Biochemist: The starting design is a 71-residue minibinder against an immunity protein 30 domain-containing protein from Paenibacillaceae.

Target: MSFEQQINTLYQMRFLNNEGDDIDVFTSLLNELAYNGGNEVIKDLCTIFEDDIEEPSAADDIIETIFYIANRNGLDQGIYVLAQGIVNMLPQAKGWAKTLLKTLLNGEKLISPFTDALKKVDNETKQVITNILIDIKKGPSKNNETIDKILDQAI

Starting design: SNSIELVLLGGKLKRIFYKELKARGVGYEDFAALFERAWDETMEEVKADPSLTKDEIKARARAKVLKYAAE

Predicted structure:
């Protein structure tokens, strides 16, 4: 199965709510992409998230796959591709975009690559990411100082 | 320790612990909230003691998850 076919299959079952949708197949395809995919795959993976997914644990697997690819294939470039891909999660996956960025914020060594990425993305993407970071600050706050520093440096 | 490896470990442990807690009837949203709490506290312990092994990190995180699931 080609890379394009693997992404298309994941996209077709992105809600895991249709007859024939199979979480084990979904996870198996993610594992293949994690081992064989380059950083260019990360942007496509961003399109697969859905807030209305019937099995939310499968979306955690997408998040893990993204960071695994970036770690294997060049972290700075991988985090940049991820930052560009965040716009592809809106409006249908805003909840997962927050979770993805909260996961990133837990990785101290990811903060500098992410700040650099945020400096380089276009203005629409900067604004989208800025709005999500502000929303994270409104909730139970664990990352406020880090978010403030990112925004001070990149915006 | 490599903080990206800790992010990846967190993802792996979330999957393992959810499978265990789902079998006990815990729904995903409740699990995700208690895991986030447990993981944040475990990461503070790792900052305080960088010599913790992956097995020790797993054990600490699991103990917190089980404690919070029982509350």
């Amino acid at each position: 199965m080609s890379f394009e076919q693997q992404i298309n299959t994941l996209y077709q079952m992105r809600f895991l709510n249709n007859e024939g949708d199979d979480i084990d197949v979904f996870t198996s395809l993610l594992n293949e992409l994690a081992y064989n995919g380059g950083n260019e795959v990360i942007k496509d993976l961003c399109t697969i998230f859905e807030d209305d997914i019937e099995e939310p644990s499968a979306a955690d697997d997408i998040i893990e796959t993204i960071f695994y690819i970036a770690n294997r294939n060049g972290l700075d470039q991988g985090i940049y591709v991820l930052a560009q891909g965040i716009v592809n999660m809106l409006p249908q996956a805003k909840g997962w975009a927050k979770t993805l960025l909260k996961t990133l914020l837990n990785g101290e060594k990811l903060i500098s690559p992410f700040t650099d990425a945020l400096k380089k993305v276009d203005n629409e993407t900067k604004q989208v990411i800025t709005n999500i970071l502000i929303d994270i600050k409104k909730g139970p706050s664990k990352n406020n100082e880090t978010i403030d520093k990112i925004l001070d440096q990149a915006i | 320790s490599n903080s990206i490896e800790l992010v990846l470990l967190g993802g792996k442990l979330k999957r393992i612990f959810y499978k265990e807690l789902k079998a006990r009837g815990v729904g995903y949203e409740d699990f995700a909230a208690l895991f986030e709490r447990a993981w944040d506290e475990t990461m503070e312990e790792v900052k305080a003691d960088p010599s913790l092994t992956k097995d020790e990190i797993k054990a600490r995180a699991r103990a917190k998850v089980l404690k919070y699931a029982a509350e």

How does it sit?

Structural biologist: These structures and outcomes come from a prediction model, so real binding may differ. On the binder's first helix, I4, V7 and L8 gather around target F67, while K14, R15 and K22 pair with the target's acidic D60, D61, E64 and E55. On its second helix, Y28 lies against target P56, S57, D60 and W96, while E36 and D40 reach target lysines.

Biochemist: What does the binder substitution I4L do? I4 touches target F67, N71 and L110.

Structural biologist: Predicted binding is far weaker, so I4 stays. Leucine keeps those neighbours and adds target L75, so the contacts don't explain the loss.

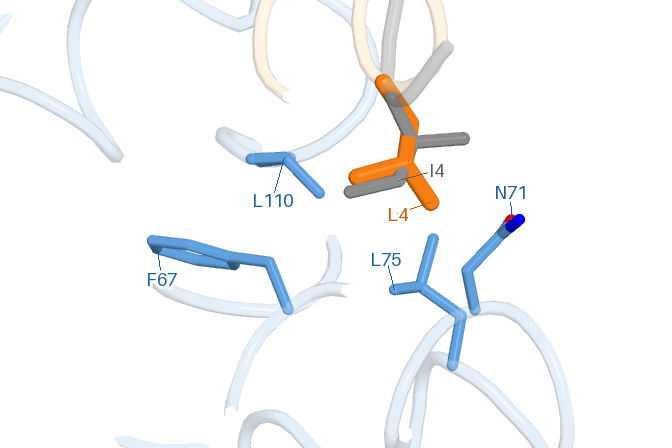
I4L beside target F67, N71, L75 and L110, with the old side chain gray, the new one orange and target residues blue. Only one of the repeated predictions is pictured each time, with dashes for its possible hydrogen bonds; the text counts only contacts that most of the models share.

Biochemist: And E36D, where the glutamate forms a salt bridge with target K102?

Structural biologist: The modelled interface deteriorates sharply. Aspartate hardly reaches K102, and binder D40 loses its bridge to target K142. The same charge on a shorter side chain probably cannot span the gap.

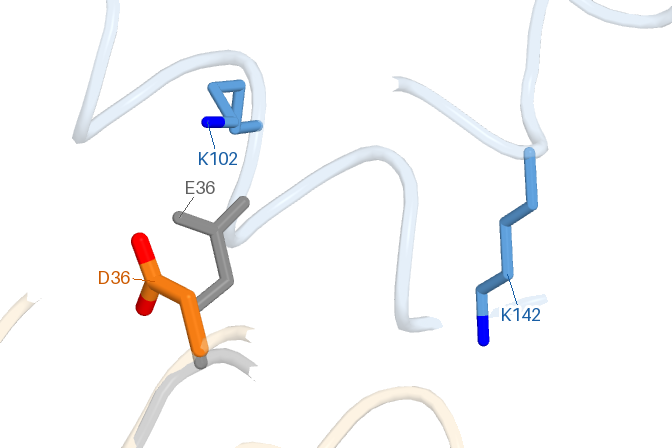
E36D with target K102 and K142.

Biochemist: What about N2S+V7I? N2 grazes target K109 from a loop, and V7 rests on target F67.

Structural biologist: This variant is a better predicted binder, and both substitutions carry forward. S2 makes no lasting contact, while I7 keeps target F67 and adds T103 and L110. The extra carbon plausibly fills a hydrophobic space, though neither substitution is tested alone.

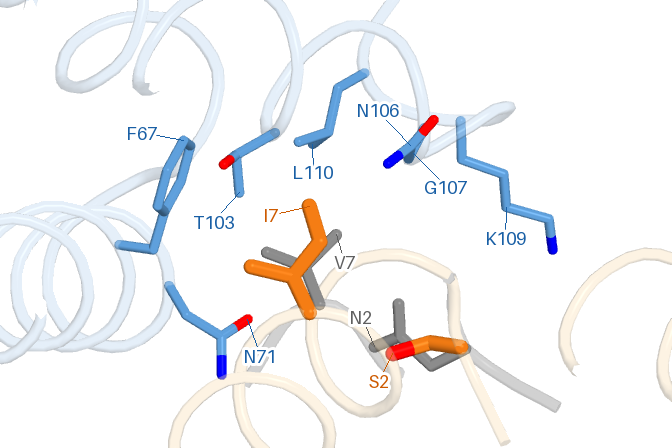
N2S+V7I near target F67, T103, K109 and L110.

Biochemist: How does I4A fare, trimming the side chain that meets target F67, N71 and L110?

Structural biologist: It is a far poorer predicted binder than the best design so far. Alanine retains only N71, and binder Y28 loses its packing against target D60. A methyl group seems too small to cover the hydrophobic patch.

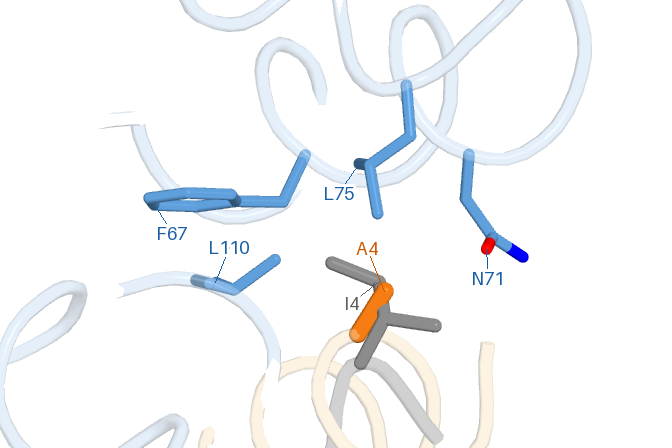
I4A with target F67, N71, L75 and L110.

Biochemist: S1L changes a loop residue with no stable target contact. What happens?

Structural biologist: The modelled interface improves, and L1 is kept. Leucine finds no steady partner either. Binder S3 gains packing against target E108, but the cause of the improvement is unclear.

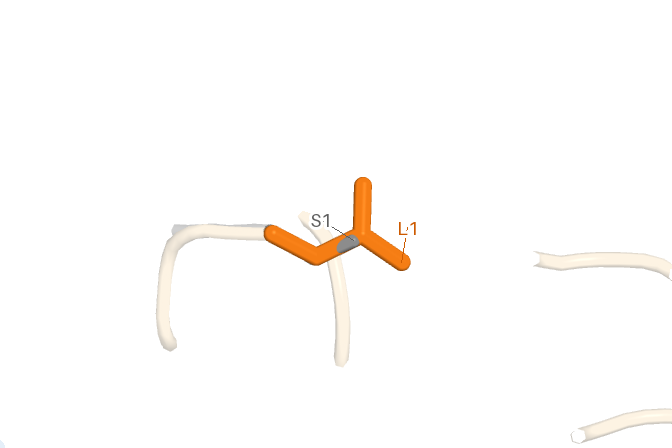
S1L, with no target residue near enough to show.

Biochemist: And Y28R? The tyrosine contacts target P56, S57 and W96 and hydrogen-bonds to D60.

Structural biologist: Predicted binding becomes much weaker, and the binder cannot be placed reliably. Arginine may be a poor replacement for a flat ring against proline and tryptophan.

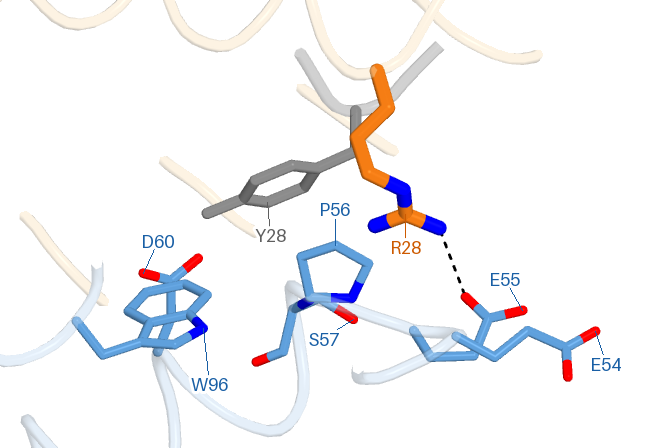
Y28R near target P56, S57, D60 and W96.

Biochemist: Binder S3 sits against target G107 and E108, hydrogen-bonding to the backbone of E108 and K109. What does S3K do?

Structural biologist: It gives a much poorer predicted binder, with no dependable placement. A small hydroxyl probably fits against that backbone where a long lysine cannot.

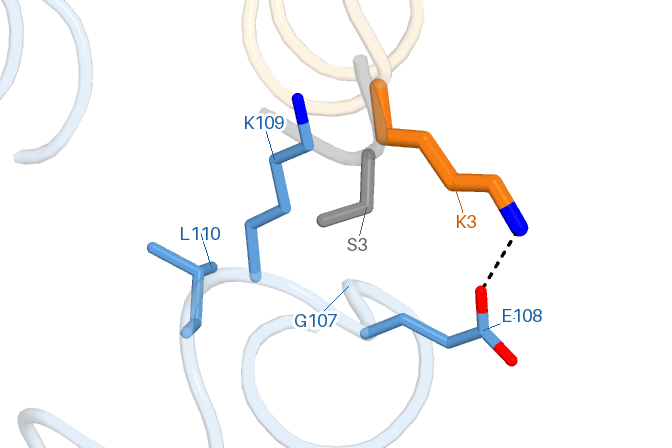
S3K with target G107, E108, K109 and L110.

Biochemist: What of K14R+E36L? The original residues form salt bridges with target D60 and K102, respectively.

Structural biologist: The modelled interface deteriorates greatly, leaving the new contacts uncertain. Leucine cannot form a salt bridge and arginine has a different shape from lysine, so either could be responsible.

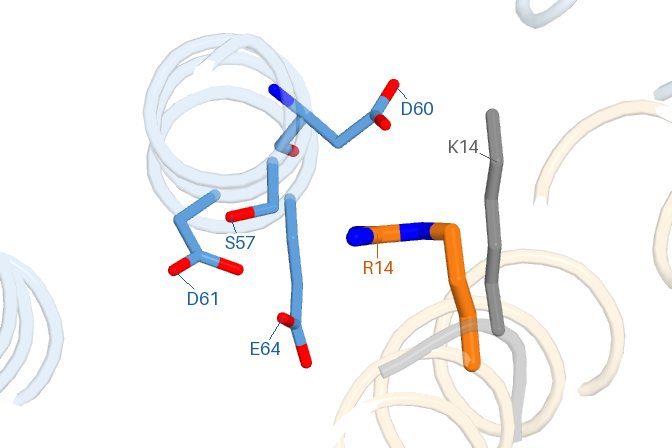
K14R near target S57, D60, D61 and E64.

Biochemist: And Y28F+D40Y? Y28 hydrogen-bonds to target D60, and D40 pairs with target K142.

Structural biologist: Predicted binding is far weaker. F28 keeps target P56 and W96 but loses S57 and D60. Y40 trades its salt bridge for packing and a backbone hydrogen bond with K142, and binder L8 shifts from target F67 to E64. The missing hydroxyl may matter, but so may the missing charge.

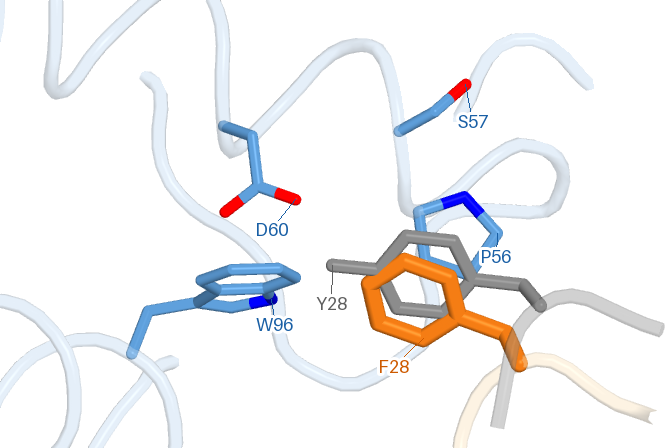
Y28F with target P56, S57, D60 and W96.

Biochemist: Binder R15 bridges to target D61 and E64. How does R15L fare?

Structural biologist: Predicted binding is about the same, so R15 remains. Leucine lies against target D60 and D61, suggesting that the bridges contribute little or that packing compensates.

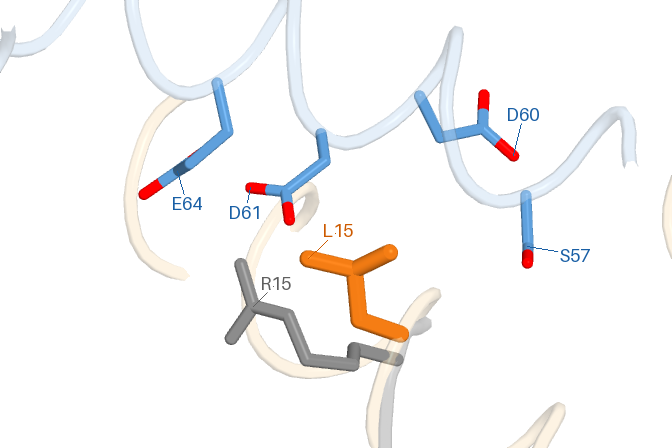
R15L beside target S57, D60, D61 and E64.

Biochemist: What about I7W+G11N? I7 contacts target F67, T103 and L110, while G11 only brushes target E64.

Structural biologist: That variant is a far poorer predicted binder, without a trustworthy arrangement on the target. Tryptophan may overfill the space at position 7, although the asparagine could also contribute.

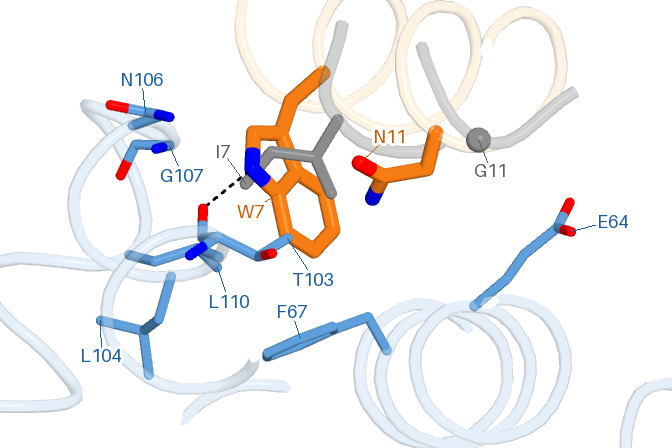
I7W+G11N near target E64, F67, T103 and L110.

Biochemist: And Y18W, where the tyrosine leans on target S57?

Structural biologist: The modelled interface is essentially no better or worse, and Y18 stays. Tryptophan also meets S57, while binder Y28 loses packing against target D60. The larger ring apparently finds nothing more to hold.

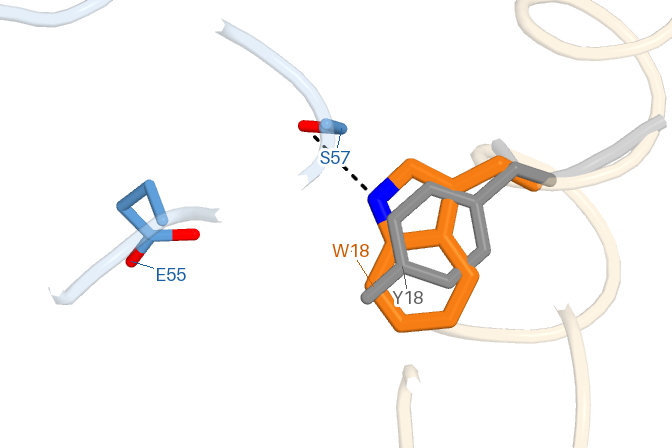
Y18W with target E55 and S57.

Biochemist: What does I4S+Y28L do? Here I4 touches target F67, N71, L75 and L110, and Y28 touches target P56, S57, D60 and W96.

Structural biologist: It makes predicted binding much weaker, and the binder's position becomes uncertain. Packing probably suffers at both patches, though the effects cannot be separated.

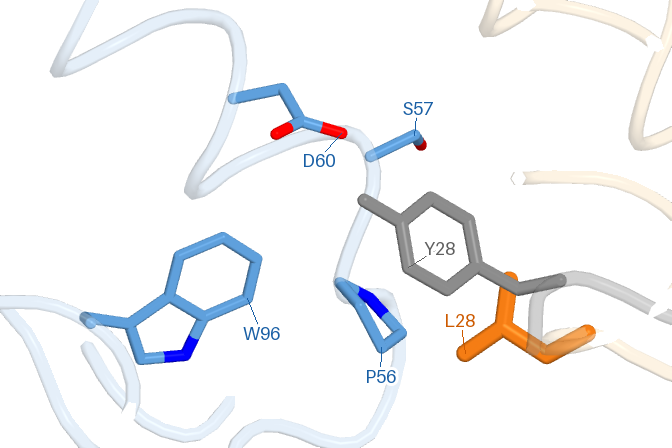
Y28L with target P56, S57, D60 and W96.

Biochemist: And G11Y, at the glycine that scarcely meets target E64?

Structural biologist: Predicted binding is stronger, making this the best design so far. Tyrosine nestles against target D60, I63, E64 and T103 and hydrogen-bonds to T103, although binder S3 loses packing against target E108. The ring likely fills room that glycine leaves empty, and replacing glycine may also steady the helix.

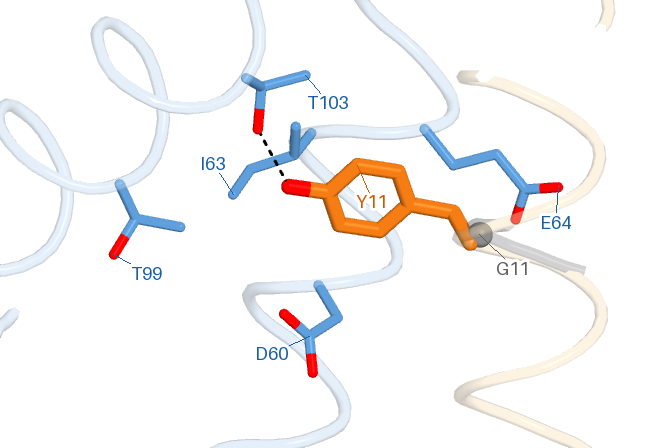
G11Y among target D60, I63, E64, T99 and T103.

Biochemist: With Y11 present, what does Y28R do? Y28 still meets target P56, S57, D60 and W96.

Structural biologist: The modelled interface deteriorates severely. Arginine keeps P56 and S57 and forms a salt bridge with D60, but loses W96, and binder K22 loses its bridge to target E55. The new charge pair apparently cannot replace the tyrosine's fit.

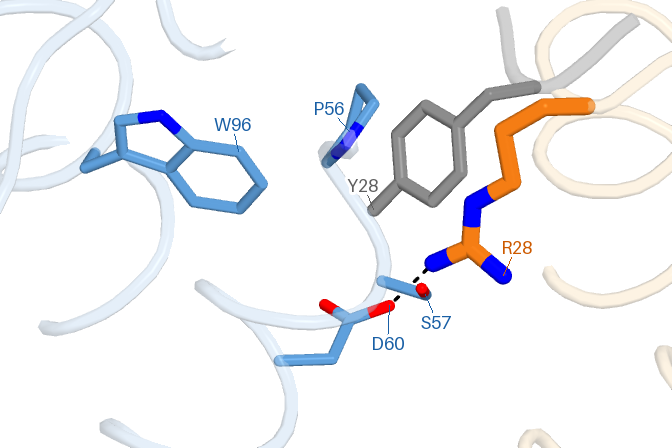
Y28R beside target P56, S57, D60 and W96.

Biochemist: How about E41A, at a second-helix position with no consistent target contact?

Structural biologist: Predicted binding hardly changes, and E41 is retained. Alanine also stays out of contact, which probably explains the indifference.

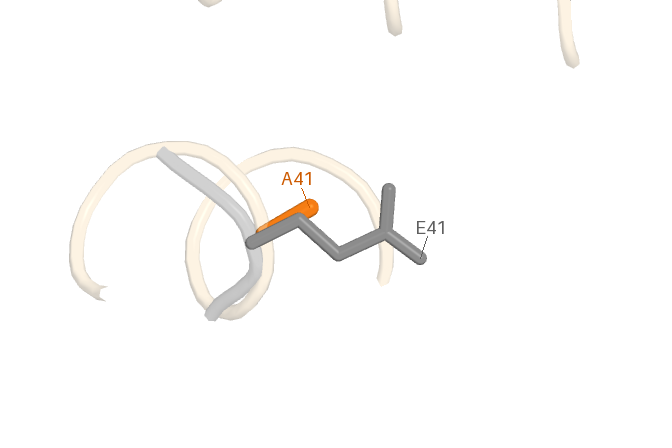
E41A, with no target residue close enough to draw.

Biochemist: And I7N, replacing the isoleucine against target F67, T103 and L110?

Structural biologist: It is a poorer predicted binder. Asparagine touches T103 and hydrogen-bonds to its backbone but gives up F67 and L110, while binder L8 gains target E64. The polar bond seems not to repay the lost hydrophobic packing.

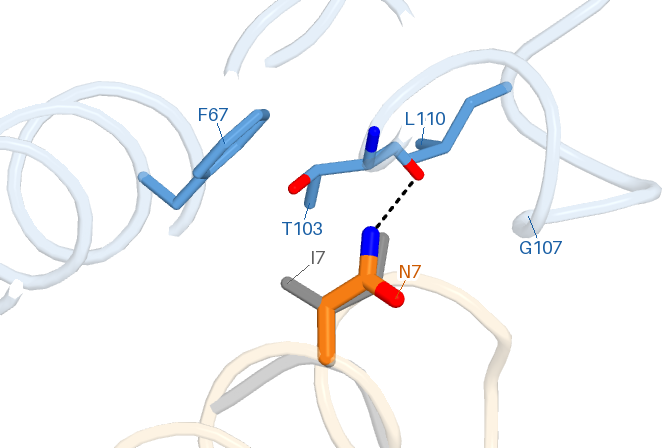
I7N with target F67, T103, G107 and L110.

Biochemist: Which design is best overall?

Structural biologist: The one carrying S1L+N2S+V7I+G11Y, a far better predicted binder than the start, with a confidently modelled interface.

Final design: LSSIELILLGYKLKRIFYKELKARGVGYEDFAALFERAWDETMEEVKADPSLTKDEIKARARAKVLKYAAE

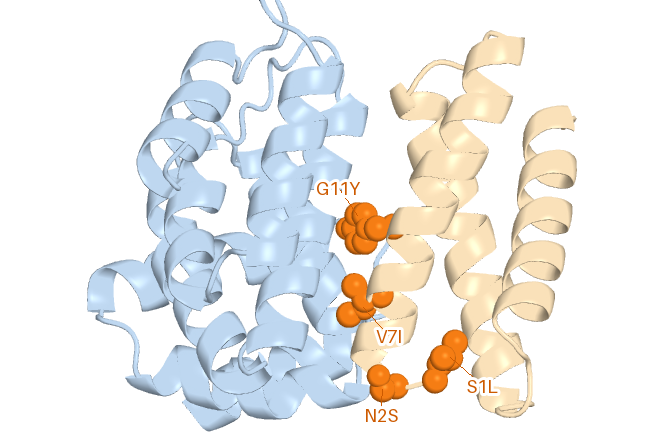
The final complex, with the target pale blue, the binder pale orange and side chains that differ from the start as orange spheres.

Biochemist: So what does this target want from a binder?

Structural biologist: The predictions favor isoleucines at binder positions 4 and 7 around target F67, a tyrosine at 11 reaching target T103, and a tyrosine at 28 spanning target W96 and D60. They also favor a small serine at 3 against the target backbone and glutamate's reach at 36 toward target K102. Binder K14 and D40 keep salt bridges, though neither is changed alone, while positions 15, 18 and 41 tolerate the substitutions tried.

They argue against shrinking or reshaping binder I4, making position 7 polar, shortening E36, or putting long, positively charged side chains at 3 or 28.